# Binder designs against a bacterial SET domain protein

The target is a SET domain-containing protein from bacteria.

Target sequence: MKQSETHTEVPAPTRVGRGSSGLGLFAETSIAKGGFIIEYTGERITVDEADMRGGQYLFQVTDTLTIDGRDRSNKARYINHSCKPNAEAEHLEDGDRIFIRAKKSIKPGEEITYHYGKEFFETYIKPKGCRCIKCATPGKI

Starting minibinder sequence: MVYKRFEEFIANIDNYSDEEKRRKLESLIAEGEEVKAKYPKDSAVHHLARFQIRNAKHLLEGGGLDFIEGYQSPFFKRVVKEAYEILASQ

Co-folded model of the target and the binder:
């Protein structure tokens, strides 16, 4: 399959709504395992510029490239963490783009989530209890 | 060890007064700057230190935990793994 070499796929229908920790991103249709969901978009800046600028929607892609996803048109900025995620971020080296893909089938209405990092989770979050929708107290936070 | 102390701070953040949070975050920034200076710009340890500094500054400025930078990124995940391997070998 040459999915990673060509990218003519269309983003899945999604909406922003209340999720596991405030706003989240939700599927509006079924998304098959491996399916393309959405791209993390924004101004492409150097890592040094990102350091000077700061901000909560910086997504470092390479040693030298960061995407500043602070514009609200970047709906991928709303994707929350889960210890049992249904999506993951993929670095497309051709063009250094960040694509979010389904790790398993996602149903309409389901919140799209990904895991922030195995090493961080296993060391610090898992022993203290994860705050995602699966682990959080009633009320989804 | 760089970033481990930041993660421990996050894990216990509800136990600290506002003054304690400020002092600890300032200490984490200082640690990050010290580590950043010791490692080349293309080293995973250098980048991990940069993430610690940025995230600590975010929190010091009143930012929320849900917006801690880096954790969602494939780059960050690689950096954490590589940095800990380097540090463990010393």
């Amino acid at each position: 399959m040459k999915q990673s070499e060509t990218h003519t796929e269309v983003p899945a229908p999604t909406r922003v709504g209340r999720g596991s920790s405030g706003l989240g991103l939700f599927a509006e249709t079924s998304i098959a395992k491996g399916g393309f969901i959405i791209e993390y978009t924004g101004e492409r800046i150097t890592v040094d510029e990102a350091d000077m600028r700061g901000g909560q929607y910086l997504f470092q892609v390479t040693d030298t490239l960061t995407i500043d996803g602070r514009d609200r048109s970047n709906k991928a900025r709303y994707i929350n963490h889960s210890c049992k995620p249904n999506a993951e971020a993929e670095h497309l080296e051709d063009g250094d783009r960040i694509f979010i893909r389904a790790k398993k089938s996602i149903k309409p209405g389901e919140e799209i989530t990904y895991h922030y990092g195995k090493e961080f989770f296993e060391t610090y979050i898992k022993p203290k209890g994860c705050r995602c929708i699966k682990c959080a107290t009633p009320g989804k936070i | 060890m760089v970033y481990k102390r930041f993660e421990e701070f996050i894990a216990n953040i509800d136990n600290y007064s506002d003054e304690e949070k400020r002092r600890k975050l300032e200490s984490l920034i200082a640690e990050g700057e010290e580590v950043k200076a010791k490692y080349p710009k293309d080293s995973a340890v250098h980048h991990l230190a940069r993430f610690q500094i940025r995230n600590a500054k975010h929190l010091l400025e009143g930012g929320g935990l849900d917006f801690i930078e880096g954790y969602q990124s494939p780059f960050f995940k690689r950096v954490v793994k590589e940095a800990y391997e380097i540090l463990a070998s010393q």

All structures and binding effects here were computed rather than measured, and could be mistaken.

## 1. Positions 69 and 74

Mutating binder glutamate 69 to glutamine and proline 74 to glutamate was expected to lower affinity sharply from the starting design. Loop residue Glu69 had made no stable contact, whereas Pro74, opening helix 4, had rested against target Phe59 and Ala89. The mutant could not be placed reliably. A charge may suit that nonpolar patch poorly, though neither mutation was tested alone.

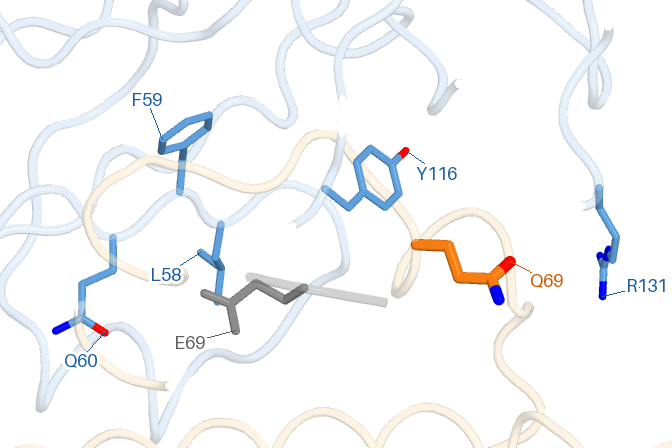
Glutamate 69 to glutamine, overlaid on the earlier pose near target Leu58, Phe59 and Gln60, with the old side chain gray, the new one orange and target residues blue. These views use one predicted model apiece and draw its polar contacts as dashes; some don't hold up in repeat predictions, and the text doesn't count them.

## 2. Positions 69 and 74

Checked in silico, glutamate 69 to methionine with proline 74 to histidine looked like a downgrade. The binding mode was again uncertain, leaving no new contacts to interpret. Both designs had removed Glu69 and Pro74, and losing the compact, rigid proline beside target Phe59 was a plausible shared cost.

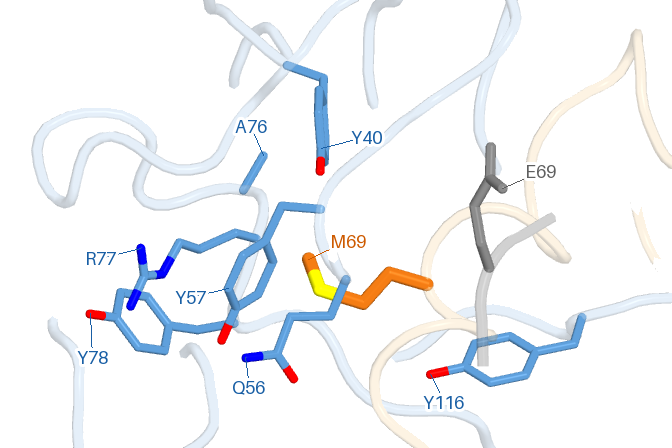
Glutamate 69 to methionine, overlaid on the earlier pose near target Tyr40, Gln56, Tyr57 and Arg77.

## 3. Positions 65 and 71

The next design changed leucine 65 to valine and tyrosine 71 to phenylalanine, and its predicted affinity rose. In the binder's loop, Tyr71 had only grazed target Tyr116, while Phe71 lay against both Tyr116 and Phe120. Position 65 made no lasting contact either way. Binder Arg54 also reached target Ala50, and binder Glu69 hydrogen-bonded to the target's Gln60 backbone, although binder Lys41 lost its salt bridge to Asp48.

Better aromatic packing may have helped, but the mutations could not be credited separately. Both were carried forward in the best design so far.

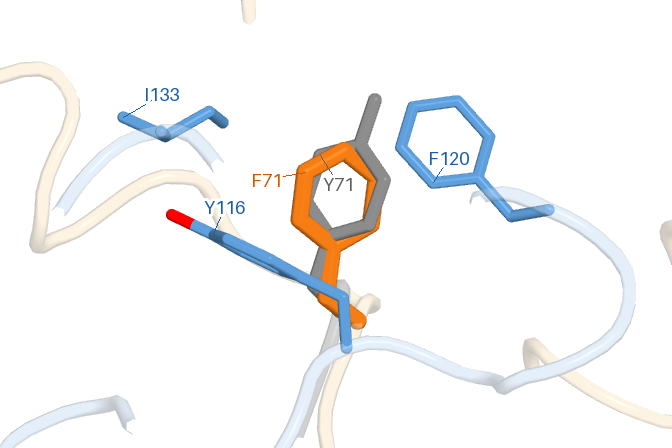
Tyrosine 71 to phenylalanine, with target Tyr116, Phe120 and Ile133.

## 4. Positions 41 and 69

For modelled binding, lysine 41 to arginine with glutamate 69 to histidine was neutral. Arg41, in a loop, restored the salt bridge to target Asp48. The binder shifted, and His69 traded the glutamate's contacts with target Leu58 and Gln60 for Tyr57, Arg77 and Tyr114. Gains and losses may have cancelled, and neither mutation was kept.

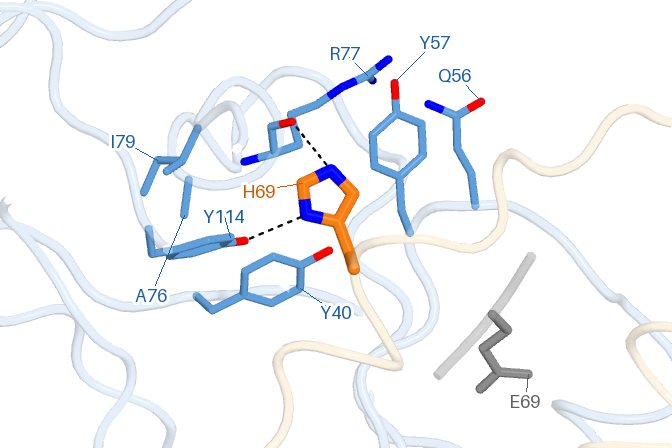
Glutamate 69 to histidine near target Tyr57, Arg77 and Tyr114, with the earlier binder overlaid on the new pose.

## 5. Positions 7 and 67

Against the best design so far, glutamate 7 to aspartate with phenylalanine 67 to methionine likely tied on binding. On helix 1, Glu7 had brushed target Tyr124, and Asp7 touched Thr123 instead. In the loop, Met67 covered target Gln56 and Tyr57 as the phenylalanine had, suggesting that a ring was unnecessary there. The pair was set aside.

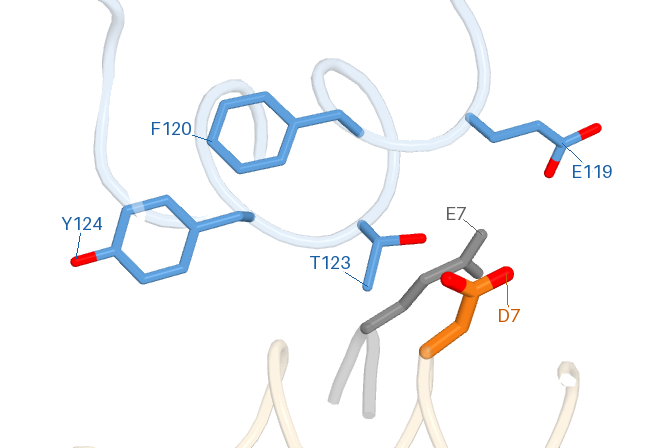
Glutamate 7 to aspartate, with target Glu119, Phe120, Thr123 and Tyr124.

## 6. Positions 5 and 71

On this prediction, arginine 5 to glycine and phenylalanine 71 to tyrosine made no real difference to binding. Position 5, on helix 1, had no persistent target contact. Tyr71 gave up target Phe120 but lay against Tyr116 and Gly117, with a backbone hydrogen bond to Tyr116. This cast doubt on phenylalanine alone explaining the gain in design 3. Neither mutation was adopted.

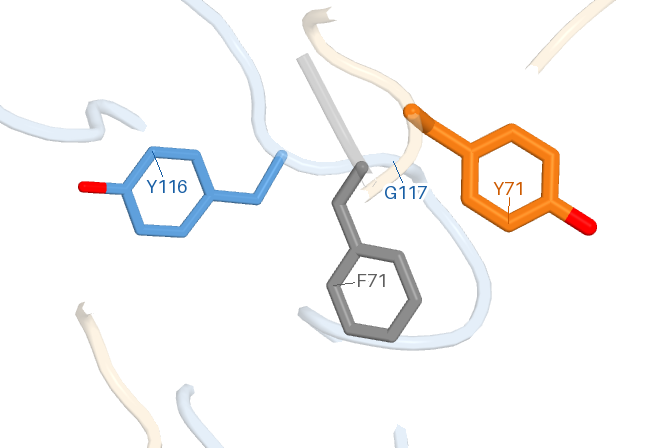
Phenylalanine 71 to tyrosine near target Tyr116 and Gly117, with the earlier binder overlaid on the new pose.

## 7. Positions 4 and 71

Mutating lysine 4 to tryptophan and phenylalanine 71 to valine was expected to leave affinity intact. Trp4, on helix 1, found no steady partner. The smaller Val71 met target Tyr116 and Gly117 instead of reaching Phe120. As the pose shifted, the binder gained contacts with target Asp48, Phe59 and Gln60, while its Glu69 lost the backbone hydrogen bond. Position 71 apparently did not require an aromatic residue. The best design so far stood.

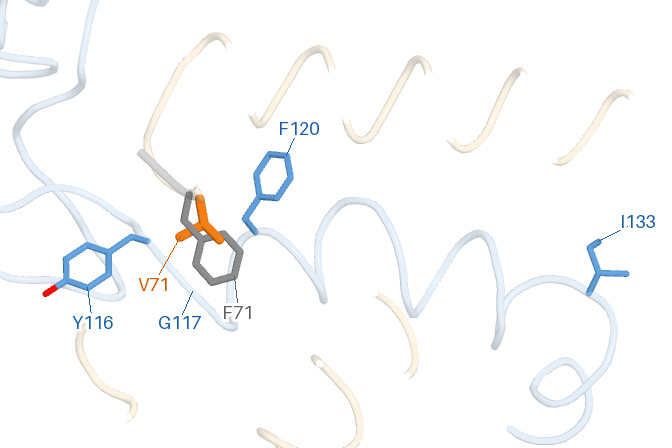
Phenylalanine 71 to valine, with target Tyr116, Gly117 and Phe120.

## 8. Positions 54 and 66

In silico, arginine 54 to methionine with aspartate 66 to glutamine looked like a major downgrade. Arg54, on helix 3, had touched target Ala50 and formed a salt bridge with Asp51, while loop residue Asp66 had only skimmed target His81 and Tyr116. No dependable pose emerged for the mutant. Methionine cannot pair with a carboxylate, making the lost salt bridge the likelier cause.

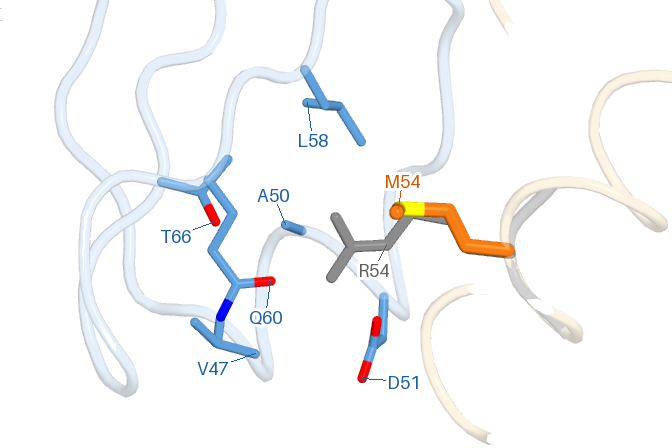
Arginine 54 to methionine, overlaid on the earlier pose near target Ala50, Asp51 and Gln60.

## 9. Positions 71 and 72

With phenylalanine 71 to leucine and glutamine 72 to glutamate, predicted affinity fell far below that of the best design so far. Loop residue Gln72 had hydrogen-bonded to target His81 and leaned on Tyr114, but the mutant's placement was unresolved. Since position 71 had accepted tyrosine and valine, suspicion fell on Glu72, which adds a charge and removes the amide's hydrogen-bond donor.

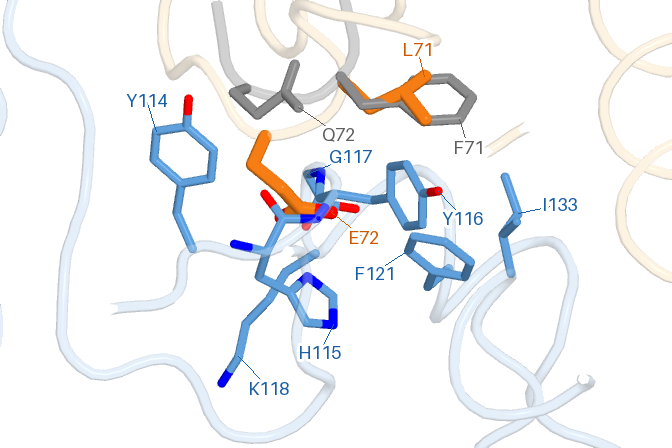
Glutamine 72 to glutamate and phenylalanine 71 to leucine, overlaid on the earlier pose near target Tyr114, Tyr116 and Gly117.

## 10. Positions 7 and 64

For predicted binding, glutamate 7 to methionine with glycine 64 to asparagine was strongly beneficial. Where Glu7 had hardly reached target Tyr124, Met7 settled against Glu119, Phe120 and Thr123 on a target helix. Loop position 64 made no stable contact before or after. Binder Arg54 gained a hydrogen bond to target Gln60, Phe71 reached Gly117 and Gln72 reached Phe59, while contacts with target Ala50 and Tyr57 lapsed.

A flexible nonpolar side chain plausibly suited this patch better than either acid tried, covering Phe120 without putting negative charge near Glu119. Asn64 may also have contributed by restricting the loop. Both mutations were carried forward in the best design so far.

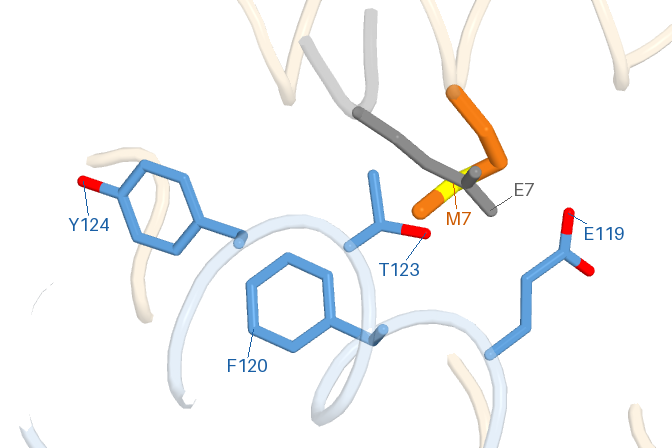
Glutamate 7 to methionine, with target Glu119, Phe120, Thr123 and Tyr124.

## 11. Positions 69 and 84

Against the best design so far, glutamate 69 to histidine with tyrosine 84 to phenylalanine likely lost on binding. His69 left target Leu58 and Gln60 for Tyr40, Gln56, Tyr57 and Arg77. Position 84, on helix 4, remained at the fringe of target Glu119. Despite new contacts elsewhere, binder Phe51 and Arg54 both lost hold of target Gln60. That may have been the cost, although His69 had been tolerated in design 4.

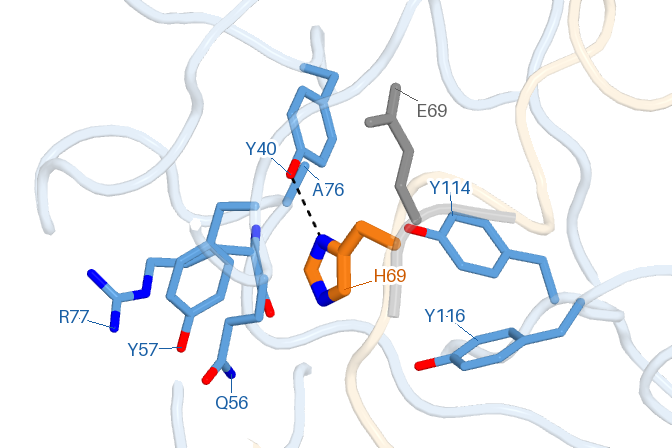
Glutamate 69 to histidine near target Tyr40, Gln56, Tyr57 and Arg77, with the earlier binder overlaid on the new pose.

## 12. Positions 68 and 84

On this prediction, isoleucine 68 to tyrosine and tyrosine 84 to phenylalanine weakened binding. Loop residue Ile68 had sat against target Phe120, but Tyr68 met Gln56 instead, and Phe84 stayed peripheral. Binder Val65 also lost Phe120, and Arg54 lost its bond to Gln60. The bulkier tyrosine may have disturbed the aliphatic cover over Phe120, though Phe84 was common to this design and the last.

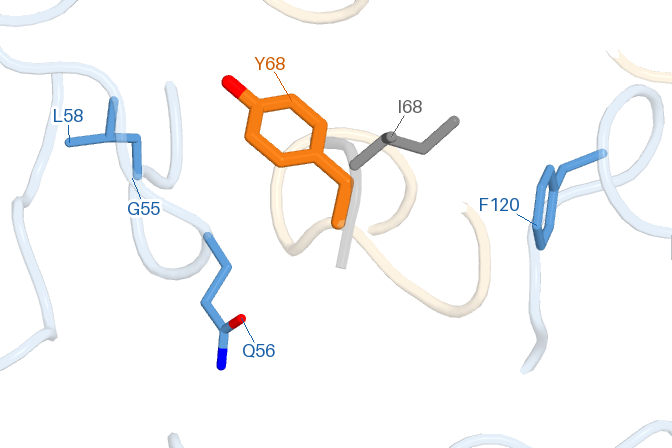
Isoleucine 68 to tyrosine, with target Gly55, Gln56, Leu58 and Phe120.

## 13. Positions 55 and 58

Mutating asparagine 55 to isoleucine and histidine 58 to tyrosine, both on helix 3, was expected to lower affinity. Position 55 stayed out of steady contact. His58 had just reached target Gln56, whereas Tyr58 hydrogen-bonded to it and touched Gly55. However, binder Glu69 moved from target Leu58 and Gln60 toward Tyr40, Gln56 and Tyr57, and binder Arg54 released Gln60. The new contacts seemed a poor exchange for those along the target strand.

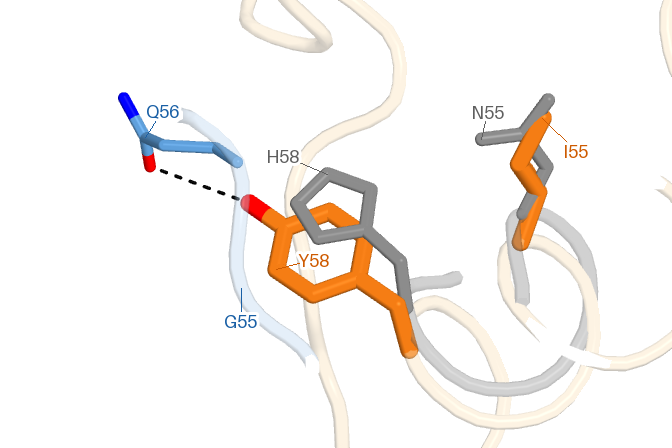
Histidine 58 to tyrosine and asparagine 55 to isoleucine, with target Gly55 and Gln56.

## 14. Positions 41 and 67

Checked in silico, lysine 41 to arginine with phenylalanine 67 to alanine looked like a wash. Arg41 again bridged to target Asp48 without a net gain, and Ala67 still touched target Gln56. The phenyl ring seemed dispensable, unless the salt bridge masked its loss. Neither mutation was retained.

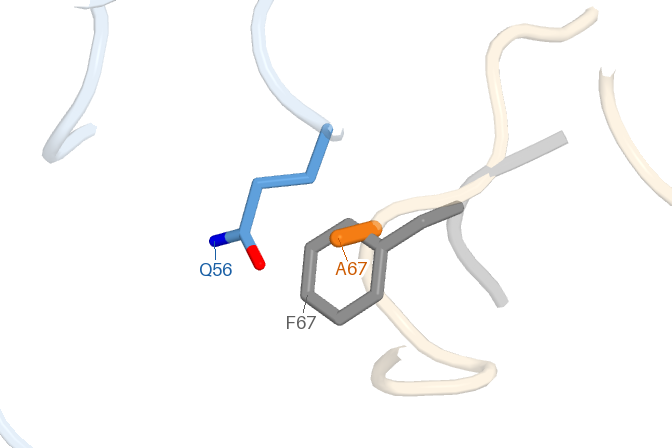
Phenylalanine 67 to alanine, with target Gln56.

## 15. Positions 68 and 69

Combining isoleucine 68 to tyrosine with glutamate 69 to histidine lowered predicted affinity greatly. Tyr68 left target Phe120 for Gly55 and Gln56, and His69 left Leu58 and Gln60 for Gln56, Tyr57, Arg77 and Tyr114. The binder shifted and made new backbone hydrogen bonds to target Leu58 and His115, but its Arg54 lost Gln60. Giving up Phe120 and Gln60 contacts together probably outweighed the additions.

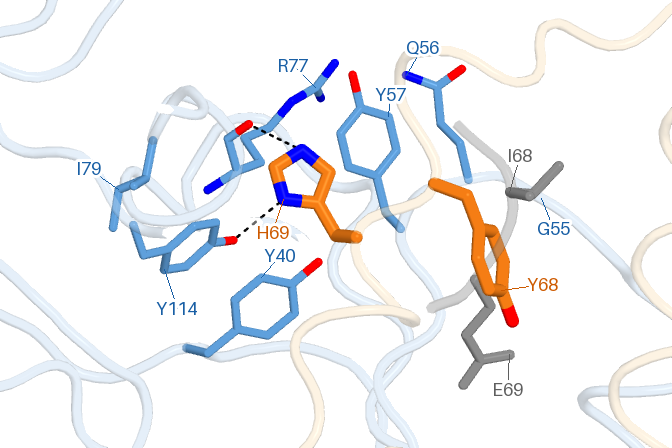
Glutamate 69 to histidine and isoleucine 68 to tyrosine near target Gln56, Tyr57 and Arg77, with the earlier binder overlaid on the new pose.

## 16. Positions 11 and 84

For modelled binding, alanine 11 to valine with tyrosine 84 to histidine was highly detrimental. Val11, on helix 1, pressed more closely on target Thr123 than alanine had, and His84 remained marginal to Glu119. Binder Arg54 and Glu69 lost their hydrogen bonds to target Gln60, and Val65 lost Phe120. The mutated residues' own contacts did not explain so large a drop.

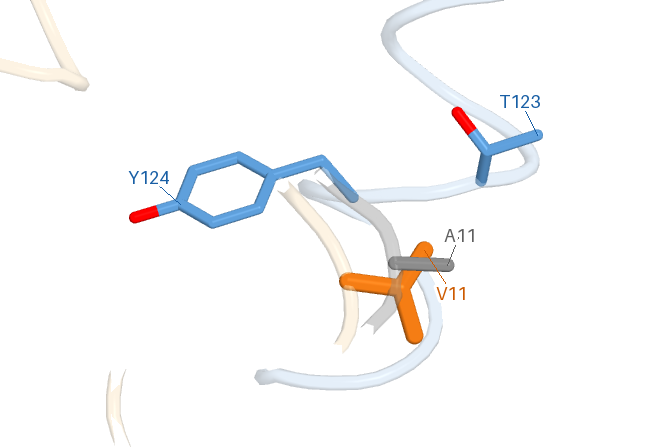
Alanine 11 to valine, with target Thr123 and Tyr124.

## 17. Positions 69 and 73

Against the best design so far, glutamate 69 to arginine with serine 73 to glycine likely lost by a wide margin. Loop residue Ser73 had rested on target Phe59 and hydrogen-bonded to the Gln60 backbone, while Gly73 kept only a faint touch on Phe59. Arg69 turned to target Ile79 and Tyr116 as the pose moved, and binder Met7, Arg54 and Val65 also lost contacts. Both mutated positions had released the Gln60 backbone, which probably unseated the loop.

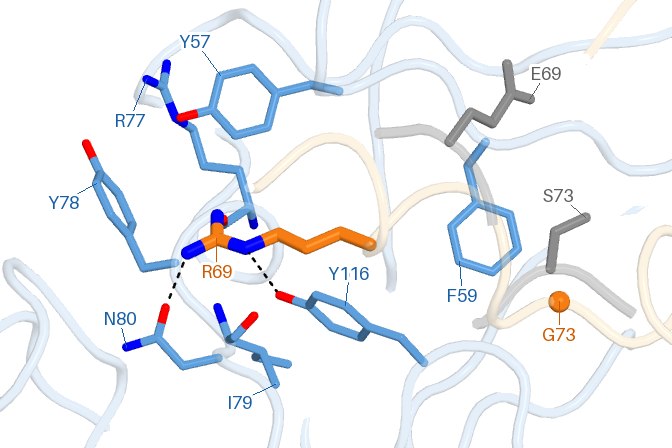
Glutamate 69 to arginine and serine 73 to glycine near target Phe59, Ile79 and Tyr116, with the earlier binder overlaid on the new pose.

## 18. Positions 67 and 74

On this prediction, phenylalanine 67 to valine and proline 74 to leucine made binding much weaker. Val67 kept target Gln56. Leu74 kept target Ala89, Glu90 and His91 but lost Phe59, and binder Met7, Arg54 and Val65 again shed contacts. Position 67 had tolerated methionine and alanine, so the proline was the likelier loss. Even a nonpolar replacement fared poorly, suggesting that its shape and rigidity mattered.

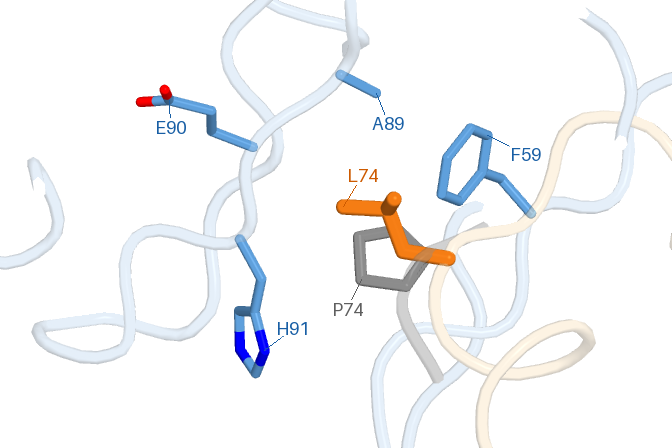
Proline 74 to leucine, with target Phe59, Ala89, Glu90 and His91.

## What the predictions favored

Design 10 was the best overall, with a confidently modelled interface and much stronger predicted binding than the start. It carried glutamate 7 to methionine, glycine 64 to asparagine, leucine 65 to valine and tyrosine 71 to phenylalanine.

Final sequence: MVYKRFMEFIANIDNYSDEEKRRKLESLIAEGEEVKAKYPKDSAVHHLARFQIRNAKHLLEGGNVDFIEGFQSPFFKRVVKEAYEILASQ

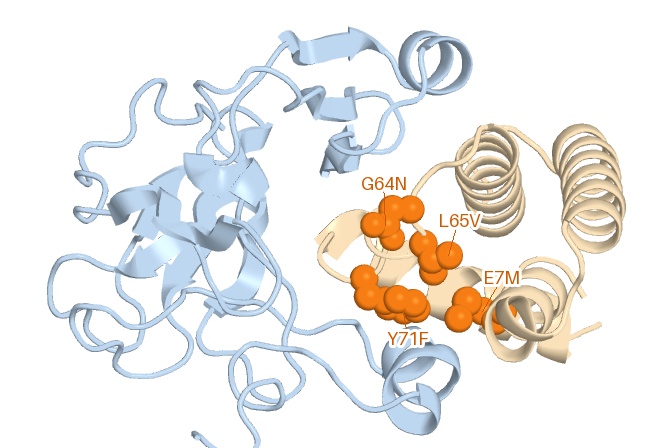
The final complex, with the target pale blue, the binder pale orange and side chains that differ from the start as orange spheres.

Along the target strand from Leu58 to Thr62, the predictions favored hydrogen bonds to Gln60 from binder Arg54, Glu69 and Ser73, with Phe51 and Phe75 alongside and a compact Pro74 against Phe59. Binder Gln72 offered a neutral amide beside target Phe59 and Tyr114.

The target helix bearing Phe120, Thr123 and Tyr124 was best matched by aliphatic side chains: binder Met7, Ile10, Ile13, Val65 and Ile68. Acidic target Asp48 and Asp51 called for positive charge, supplied by binder Arg50 and Arg54, while binder Asp14 paired with target Lys128. Binder positions 41, 67 and 71 appeared more forgiving.

Because mutations came in pairs, individual effects remained inferences. The predictions disfavored designs that replaced Pro74, Ser73, Arg54 or Tyr84, put an acid at 72 or a tyrosine at 68, or gained contacts around target Gln56 and Tyr57 at the expense of Gln60 and Phe120.